User: The target is an archaeal ArsR/SmtB family metalloregulator: MSKGKIKCDAYHVFFKNLANGVKIDIISKLKEKSLSVNELAKEMVVEQSKLSHALANLRFCNLVTSKQAGKKRVYSLNKKTILPILKIIDKHRMTDCEGCKIKNKK

The starting minibinder is: SEEELEMALRMEEFAIEMIEALKDMRKSMAENYKKQEKKLKDSKKGRKILREHGKDFFKIPNFAKAFRDLLKEWLKEVREDIKELKKELAS

Predicted complex (target, then binder):
Amino acid sequence: MSKGKIKCDAYHVFFKNLANGVKIDIISKLKEKSLSVNELAKEMVVEQSKLSHALANLRFCNLVTSKQAGKKRVYSLNKKTILPILKIIDKHRMTDCEGCKIKNKK
Amino acid sequence: SEEELEMALRMEEFAIEMIEALKDMRKSMAENYKKQEKKLKDSKKGRKILREHGKDFFKIPNFAKAFRDLLKEWLKEVREDIKELKKELAS
């Protein structure tokens, strides 16, 4: 394994081993803002029962949290588990992708 | 070059931050799992939840450990690169 590839592939390696496509999409949407099941369903082309099951799994794994806000249950990324990981990846992603592979070419 | 040193320093920072964050995530997930297991094991509904979600649970902390171990080895190499680049630029 190339040393530079760990850095460039961190996003793919982390998500590929973390979750299926539906869960990855949920995490991506919740990274932007907290959403209810109905709001997530509007942004995703996924059957609501499949969405609810994925959310339950993410909660069980301590990757998302939820709280009741009026009639709605609102989901957020867990600030103690997944959110710090995503922040580190985002912080380094733009610079790391620029220089990560064979690309000391600049 | 200065560009190579800057990149190596960013790689070091990424590894240090990620190593710590993965440790914290593993700890938090493990603590939560023990709490949920204790709460859920004594009912039929709770045991169904544990079977449905618990099997896949261990994949994430196990991956986090493996990735953290790889990052630690990679960090050693990055630090050697930084040392050599600093010597090069100082001369």

Where do they meet?

Advisor: The binder's two helices cover a mostly helical site, including target Phe14, Phe60, Cys61, Ile85 and Ile88, with Lys91 and His92 alongside. All structures and binding outcomes here are computed, not measured. Each variant is compared with the parent, the best design so far.

User: What does E52D/L70K/E73A do? Binder Glu52 hydrogen-bonds to target His53, while the other two lack steady contacts.

Advisor: It is predicted to bind better and becomes the parent. None of the new residues steadily touches the target, though binder Phe67 gains contact with target Phe14. Any benefit seems indirect.

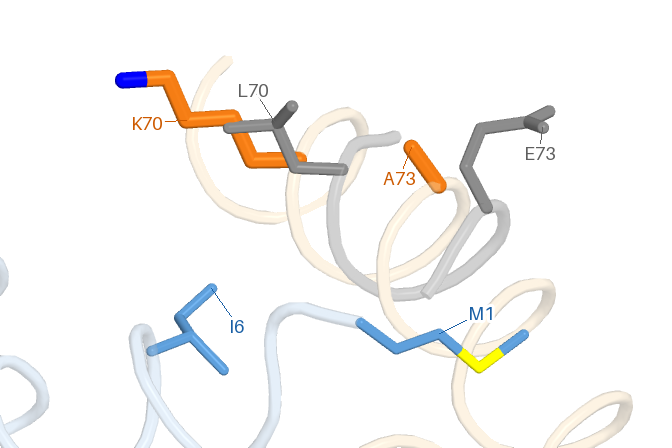
L70K/E73A near target Met1 and Ile6, with old side chains gray, new ones orange and target residues blue. Throughout, dashed lines are the polar contacts of just the one model drawn; some don't hold up in repeat predictions, and the text doesn't count them.

User: And M25F/I49M? Binder Met25 rests on target Thr81, and Ile49 on target Phe60.

Advisor: The modelled interaction gets weaker, so the parent stays. Phe25 adds target Leu63 and Ile85, but Met49 only grazes target Phe60, which binder Phe57 also releases. Looser packing there may contribute.

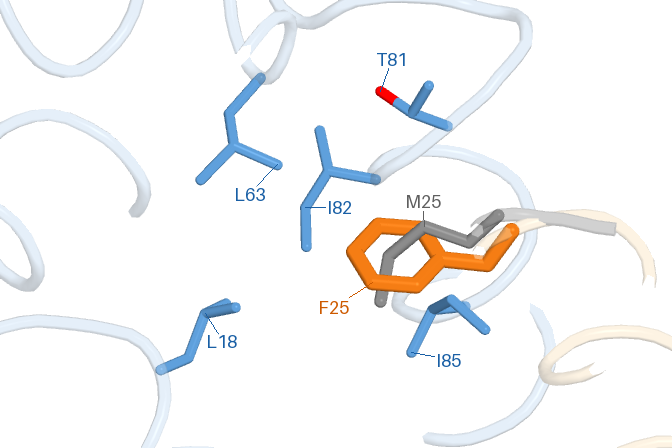
M25F near target Leu63, Thr81 and Ile85.

User: What about M25F/F57L, where binder Phe57 covers target Phe60 and Cys61?

Advisor: A predicted loss. Leu57 keeps both partners and Phe25 reaches more hydrophobic residues, but binder Ser28, Met29 and Tyr33 lose contacts around target Phe60 to Asn62. The rigid ring may displace that stretch of helix.

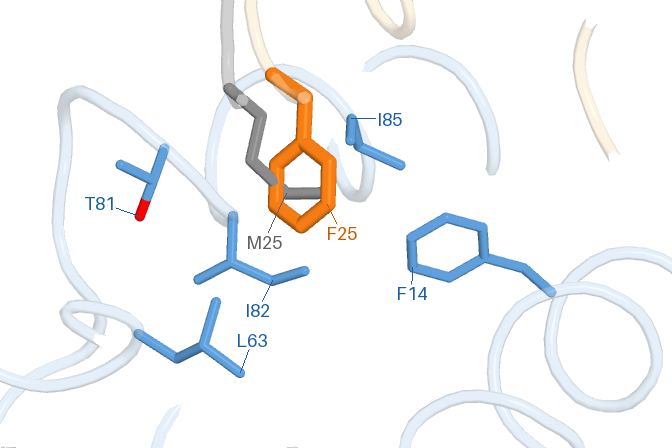
M25F among target Phe14, Leu63, Thr81 and Ile85.

User: How does F14Y/M29L fare? Binder Phe14 touches target Ile88 and His92, and Met29 touches target Cys61 and Leu63.

Advisor: It is predicted to bind far worse, with no reliable placement on the target. The added hydroxyl or the branched leucine might fit poorly, but their effects cannot be separated.

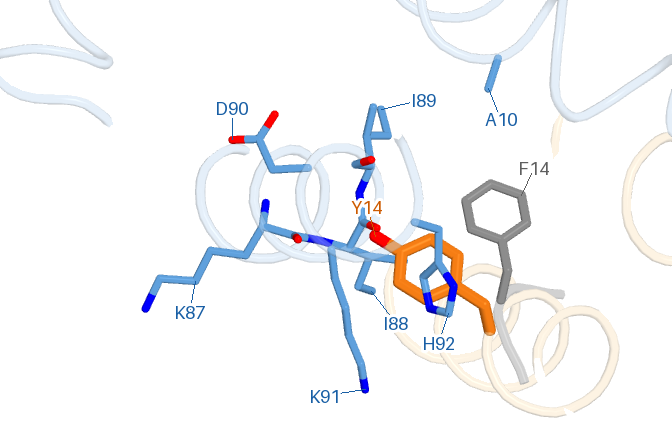
F14Y laid onto the parent's pose, near target Ile88 and His92.

User: And M11Q/D24N/K59R? Binder Met11 grazes target Gly4, and the others have no steady partner.

Advisor: A predicted gain, carried forward. Gln11 brushes target Gly4 and Lys7, Asn24 target Lys80, and Arg59 target Asn17 and Leu18. Binder Ser28 adds a backbone hydrogen bond to target Asn62, and target Phe14 trades binder Phe67 for Met25. Polar side chains plausibly suit these margins.

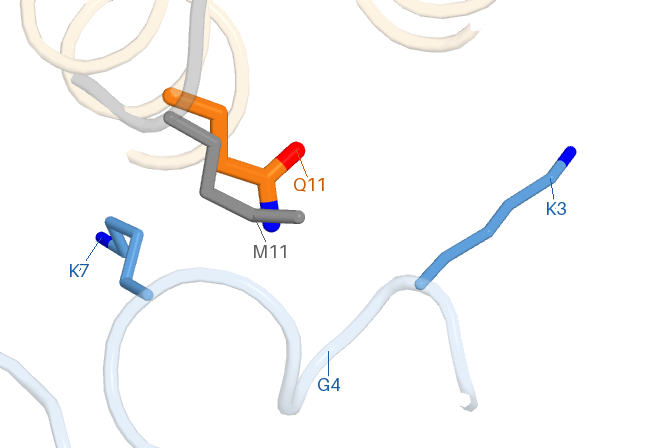
M11Q beside target Lys3, Gly4 and Lys7.

User: What happens with M18W/L50W? Binder Met18 sits against target Ile85, Ile88 and Ile89, and Leu50 against target Phe60.

Advisor: The modelled interaction gets much weaker, and no dependable arrangement emerges. Tryptophan is probably too bulky for at least one of these packed positions.

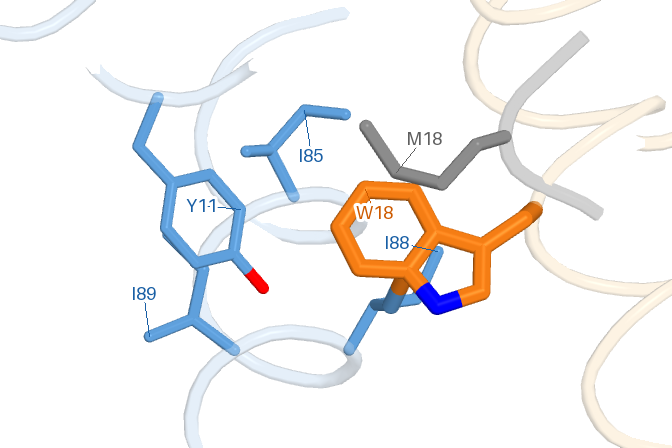
M18W near target Ile85, Ile88 and Ile89.

User: And P61Q/D81E? Binder Pro61 has no steady contact, and Asp81 grazes target Lys3.

Advisor: This variant is predicted to bind better and becomes the parent. Neither new residue holds the target, but binder Asp56 gains a hydrogen bond to target Asn57, while Met29 leaves target Leu63. Removing proline may let the second helix settle.

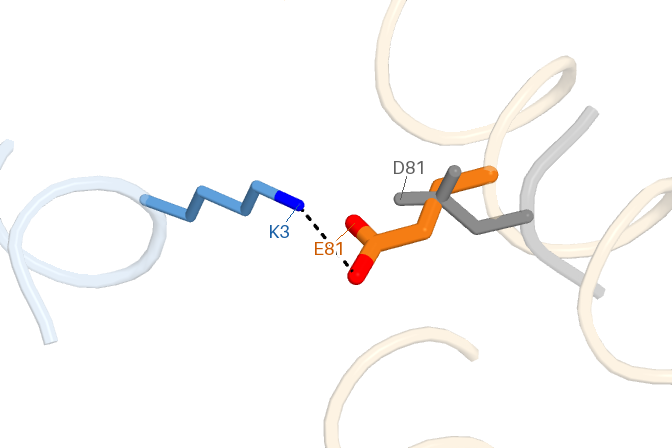
D81E near target Lys3.

User: What about F63N/F67L/W74E? Binder Phe63 covers target Val13, Phe14 and Asn17, while Phe67 meets target Ala10 and Trp74 target Ile6.

Advisor: Predicted binding is about the same, so the parent stays. Asn63 hydrogen-bonds to target Asn17's backbone, Glu74 still meets Ile6, and binder Leu67 and Leu22 reach target Phe14. These contacts may offset the lost rings.

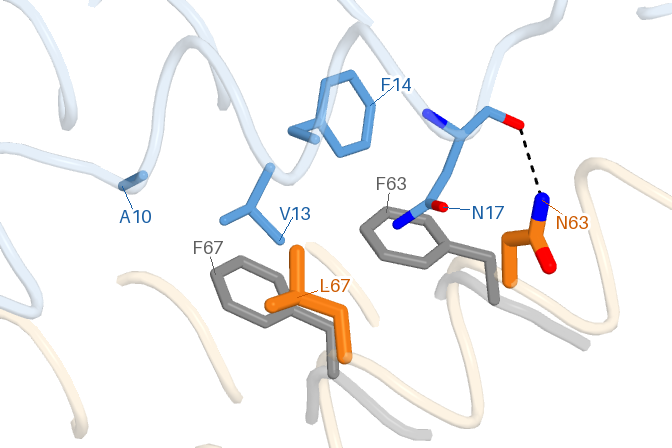
F63N/F67L near target Ala10, Val13, Phe14 and Asn17.

User: And F14T/H53G/F63V? Besides those two phenylalanines, it replaces binder His53, which touches target Ala56 and Phe60 and hydrogen-bonds to Asn57.

Advisor: The modelled interaction holds level, and the parent remains. Thr14 hydrogen-bonds to target His92, Val63 retains target Phe14 and Asn17, and Gly53 makes little contact. Binder Leu22 reaches target Phe14, perhaps compensating.

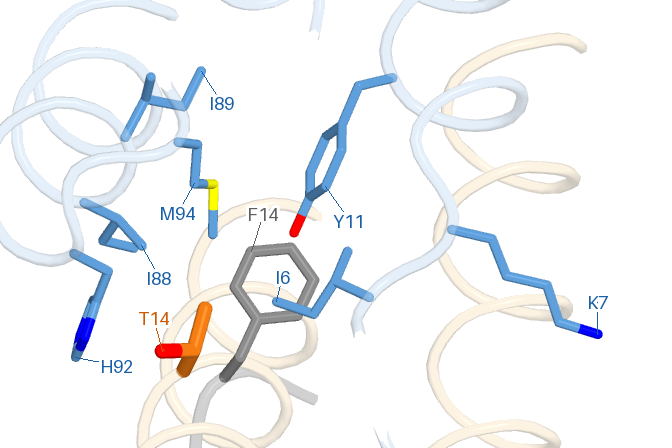
F14T near target Lys7, Ile88 and His92.

User: What does E81D/K86E do? Neither binder residue steadily contacts the target.

Advisor: There is no real predicted change or new contact, and it is not kept. Since restoring Asp81 seems harmless, P61Q probably explains the earlier gain, though K86E clouds the comparison.

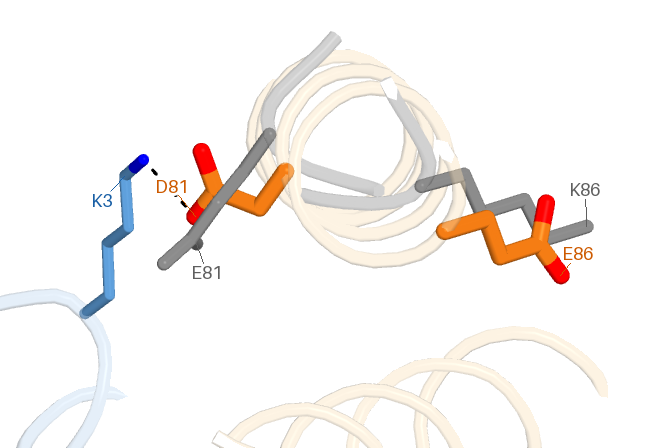
E81D/K86E with target Lys3.

User: And R10H/F14Y/I60E? Binder Arg10 forms a salt bridge with target Asp96, Phe14 touches target Lys7, Ile88 and His92, and Ile60 touches target Leu18 and Cys61.

Advisor: It is predicted to bind worse. His10 loses the salt bridge, Tyr14 loses target Lys7, and Glu60 loses target Cys61. Breaking a charge pair and putting a carboxylate against leucine could both hurt.

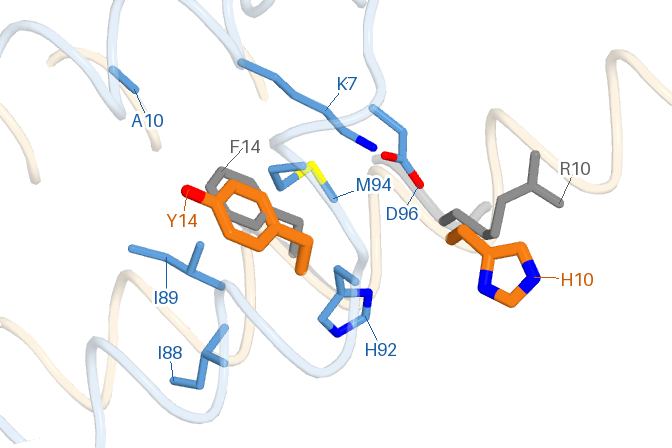
R10H/F14Y near target Ile88, His92 and Asp96.

User: How about E13R/M25Y/I60Q? Binder Glu13 pairs with target Lys91, Met25 meets target Phe14 and Thr81, and Ile60 sits as before.

Advisor: The modelled interaction gets weaker. Gln60 keeps its partners, but Arg13 forfeits the salt bridge, and binder Phe67 leaves target Ala10. Tyr25 spreads onto target Leu63, Ile82 and Ile85. Every aromatic tried there accompanies a predicted loss, suggesting that extra contact need not improve fit.

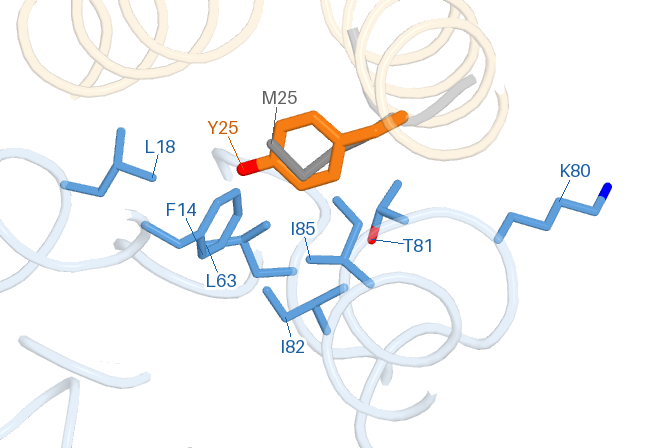
M25Y among target Phe14, Leu63, Thr81 and Ile85.

User: And F14S/M25Q/F67I? These binder positions touch the target around Ile88, Thr81 and Ala10, respectively.

Advisor: A large predicted loss, without a trustworthy docked structure. Making two hydrophobic contacts polar while shrinking a third may remove too much packing at once.

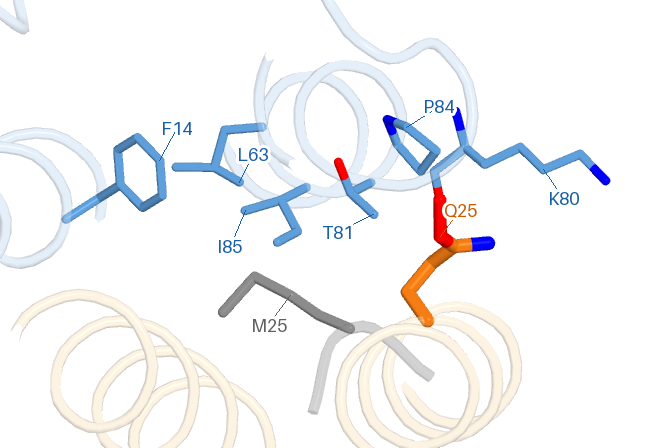
M25Q near target Phe14, Thr81 and Ile85.

User: What about R10K/Q11E/Q36N? Binder Arg10 pairs with target Asp96, Gln11 grazes target Lys7, and Gln36 hydrogen-bonds to target Phe60's backbone.

Advisor: Predicted binding hardly moves, so the parent stays. The salt bridge and that hydrogen bond disappear, but binder Glu11 and Asn32 bond to the backbones of target Gly4 and Phe60, respectively, possibly an even trade.

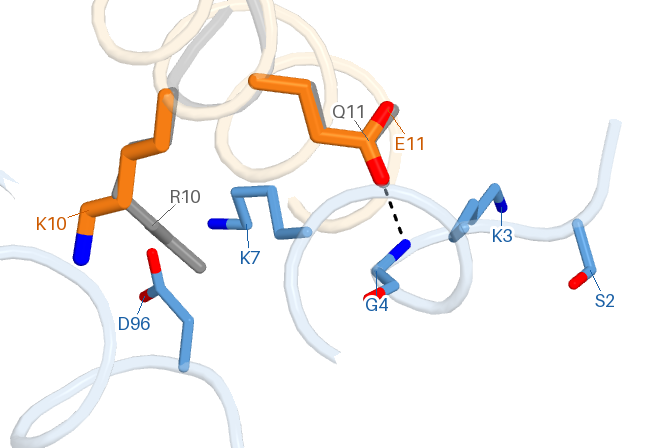
R10K/Q11E near target Lys3, Gly4, Lys7 and Asp96.

User: And E17W/N32I/Q36W? Binder Glu17 bonds to target Lys91 and His92, Asn32 touches target Asn62, and Gln36 holds target Phe60.

Advisor: It is predicted to bind far worse. The binder shifts, none of the new residues makes steady contact, and binder Glu13, Ser28 and Ile49 also lose interactions. The original polar groups probably help align the helix.

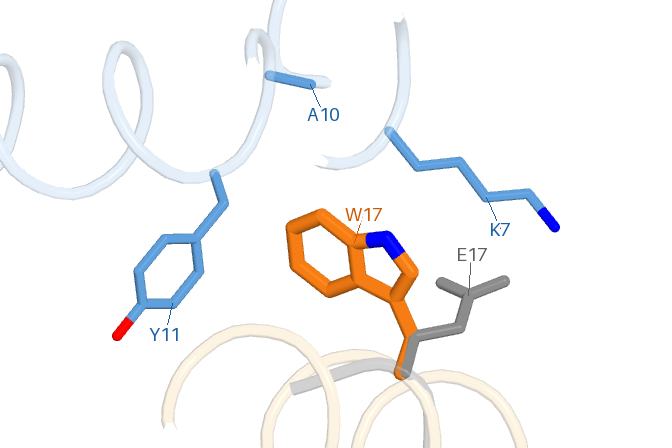
E17W, with the parent laid onto the new pose, near target Lys7, Ala10 and Tyr11.

User: How does E13I/W74L fare? Binder Glu13 contacts target Lys91 and His92, and Trp74 leans on target Ile6.

Advisor: The modelled interaction is essentially unchanged, and the parent remains. Ile13 keeps only His92, and Leu74 has no steady partner. Neither that salt bridge nor the tryptophan appears essential.

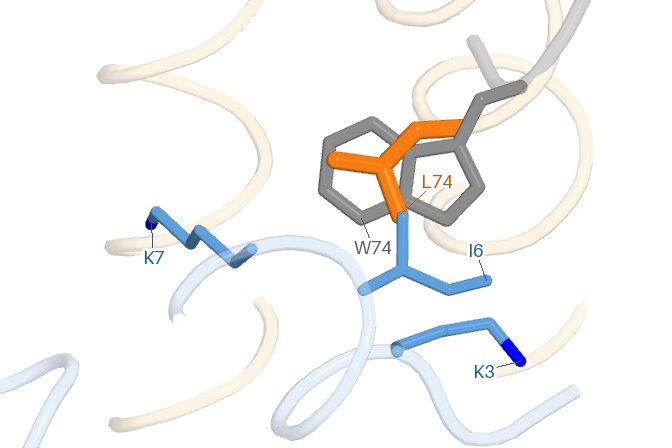
W74L near target Lys3, Ile6 and Lys7.

User: And F14A/F57Y? Binder Phe14 spans target Lys7, Ile88 and His92, and Phe57 covers target Phe60 and Cys61.

Advisor: It is predicted to bind about equally and is not kept. Ala14 retains target His92 and Tyr57 target Phe60. Binder Leu22 reaches target Phe14 and Asn32 bonds to target Phe60's backbone, which may compensate.

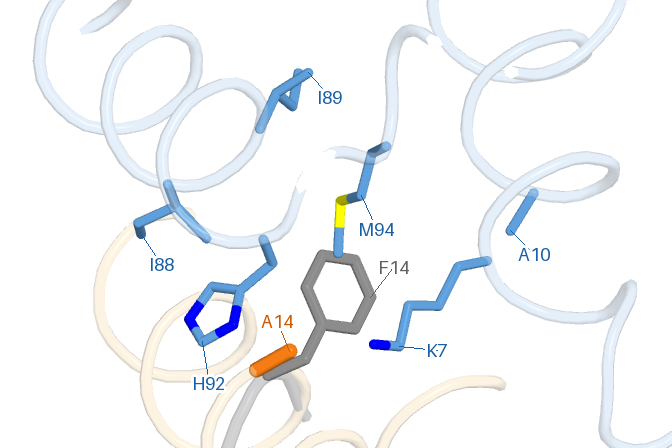
F14A near target Lys7, Ile88 and His92.

User: Which design is best overall?

Advisor: The one carrying M11Q/D24N/E52D/K59R/P61Q/L70K/E73A/D81E is predicted to bind far better than the start, with a confidently modelled interface. Its sequence is: SEEELEMALRQEEFAIEMIEALKNMRKSMAENYKKQEKKLKDSKKGRKILRDHGKDFFRIQNFAKAFRDKLKAWLKEVREEIKELKKELAS

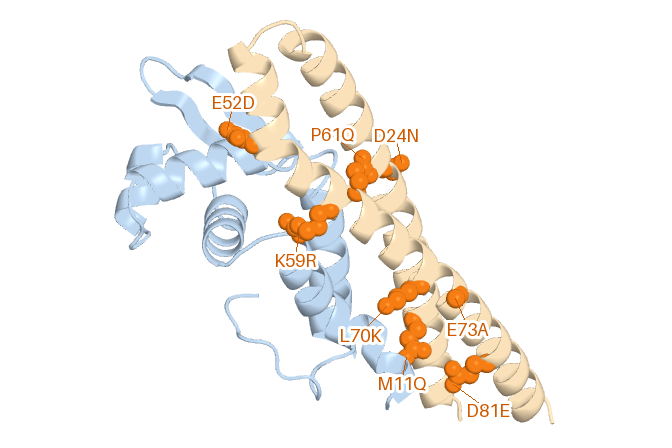
The final complex, with the target pale blue, the binder pale orange and substituted side chains as orange spheres.

User: What does this target want from a binder?

Advisor: The predictions favor flexible or aliphatic side chains at binder Met18, Leu22, Met25 and Met29, facing the target's Thr81 to Ile89 stretch, Phe14 and Cys61. Binder Tyr33, Ile49, Leu50 and Phe57 surround target Phe60, and binder Ile60 covers target Leu18. Polar anchors flank this core: binder Glu17 to target Lys91 and His92, Ser28 to target Asn62, and Gln36 to target Phe60's backbone.

The predicted gains come from peripheral substitutions that leave this core in place. Binder positions 14, 63, 67 and 74 accept smaller residues in some combinations. The predictions disfavor aromatics at binder position 25, bulky hydrophobics replacing the polar anchors, tryptophans in the core and possibly Tyr14, though each appears only alongside other substitutions.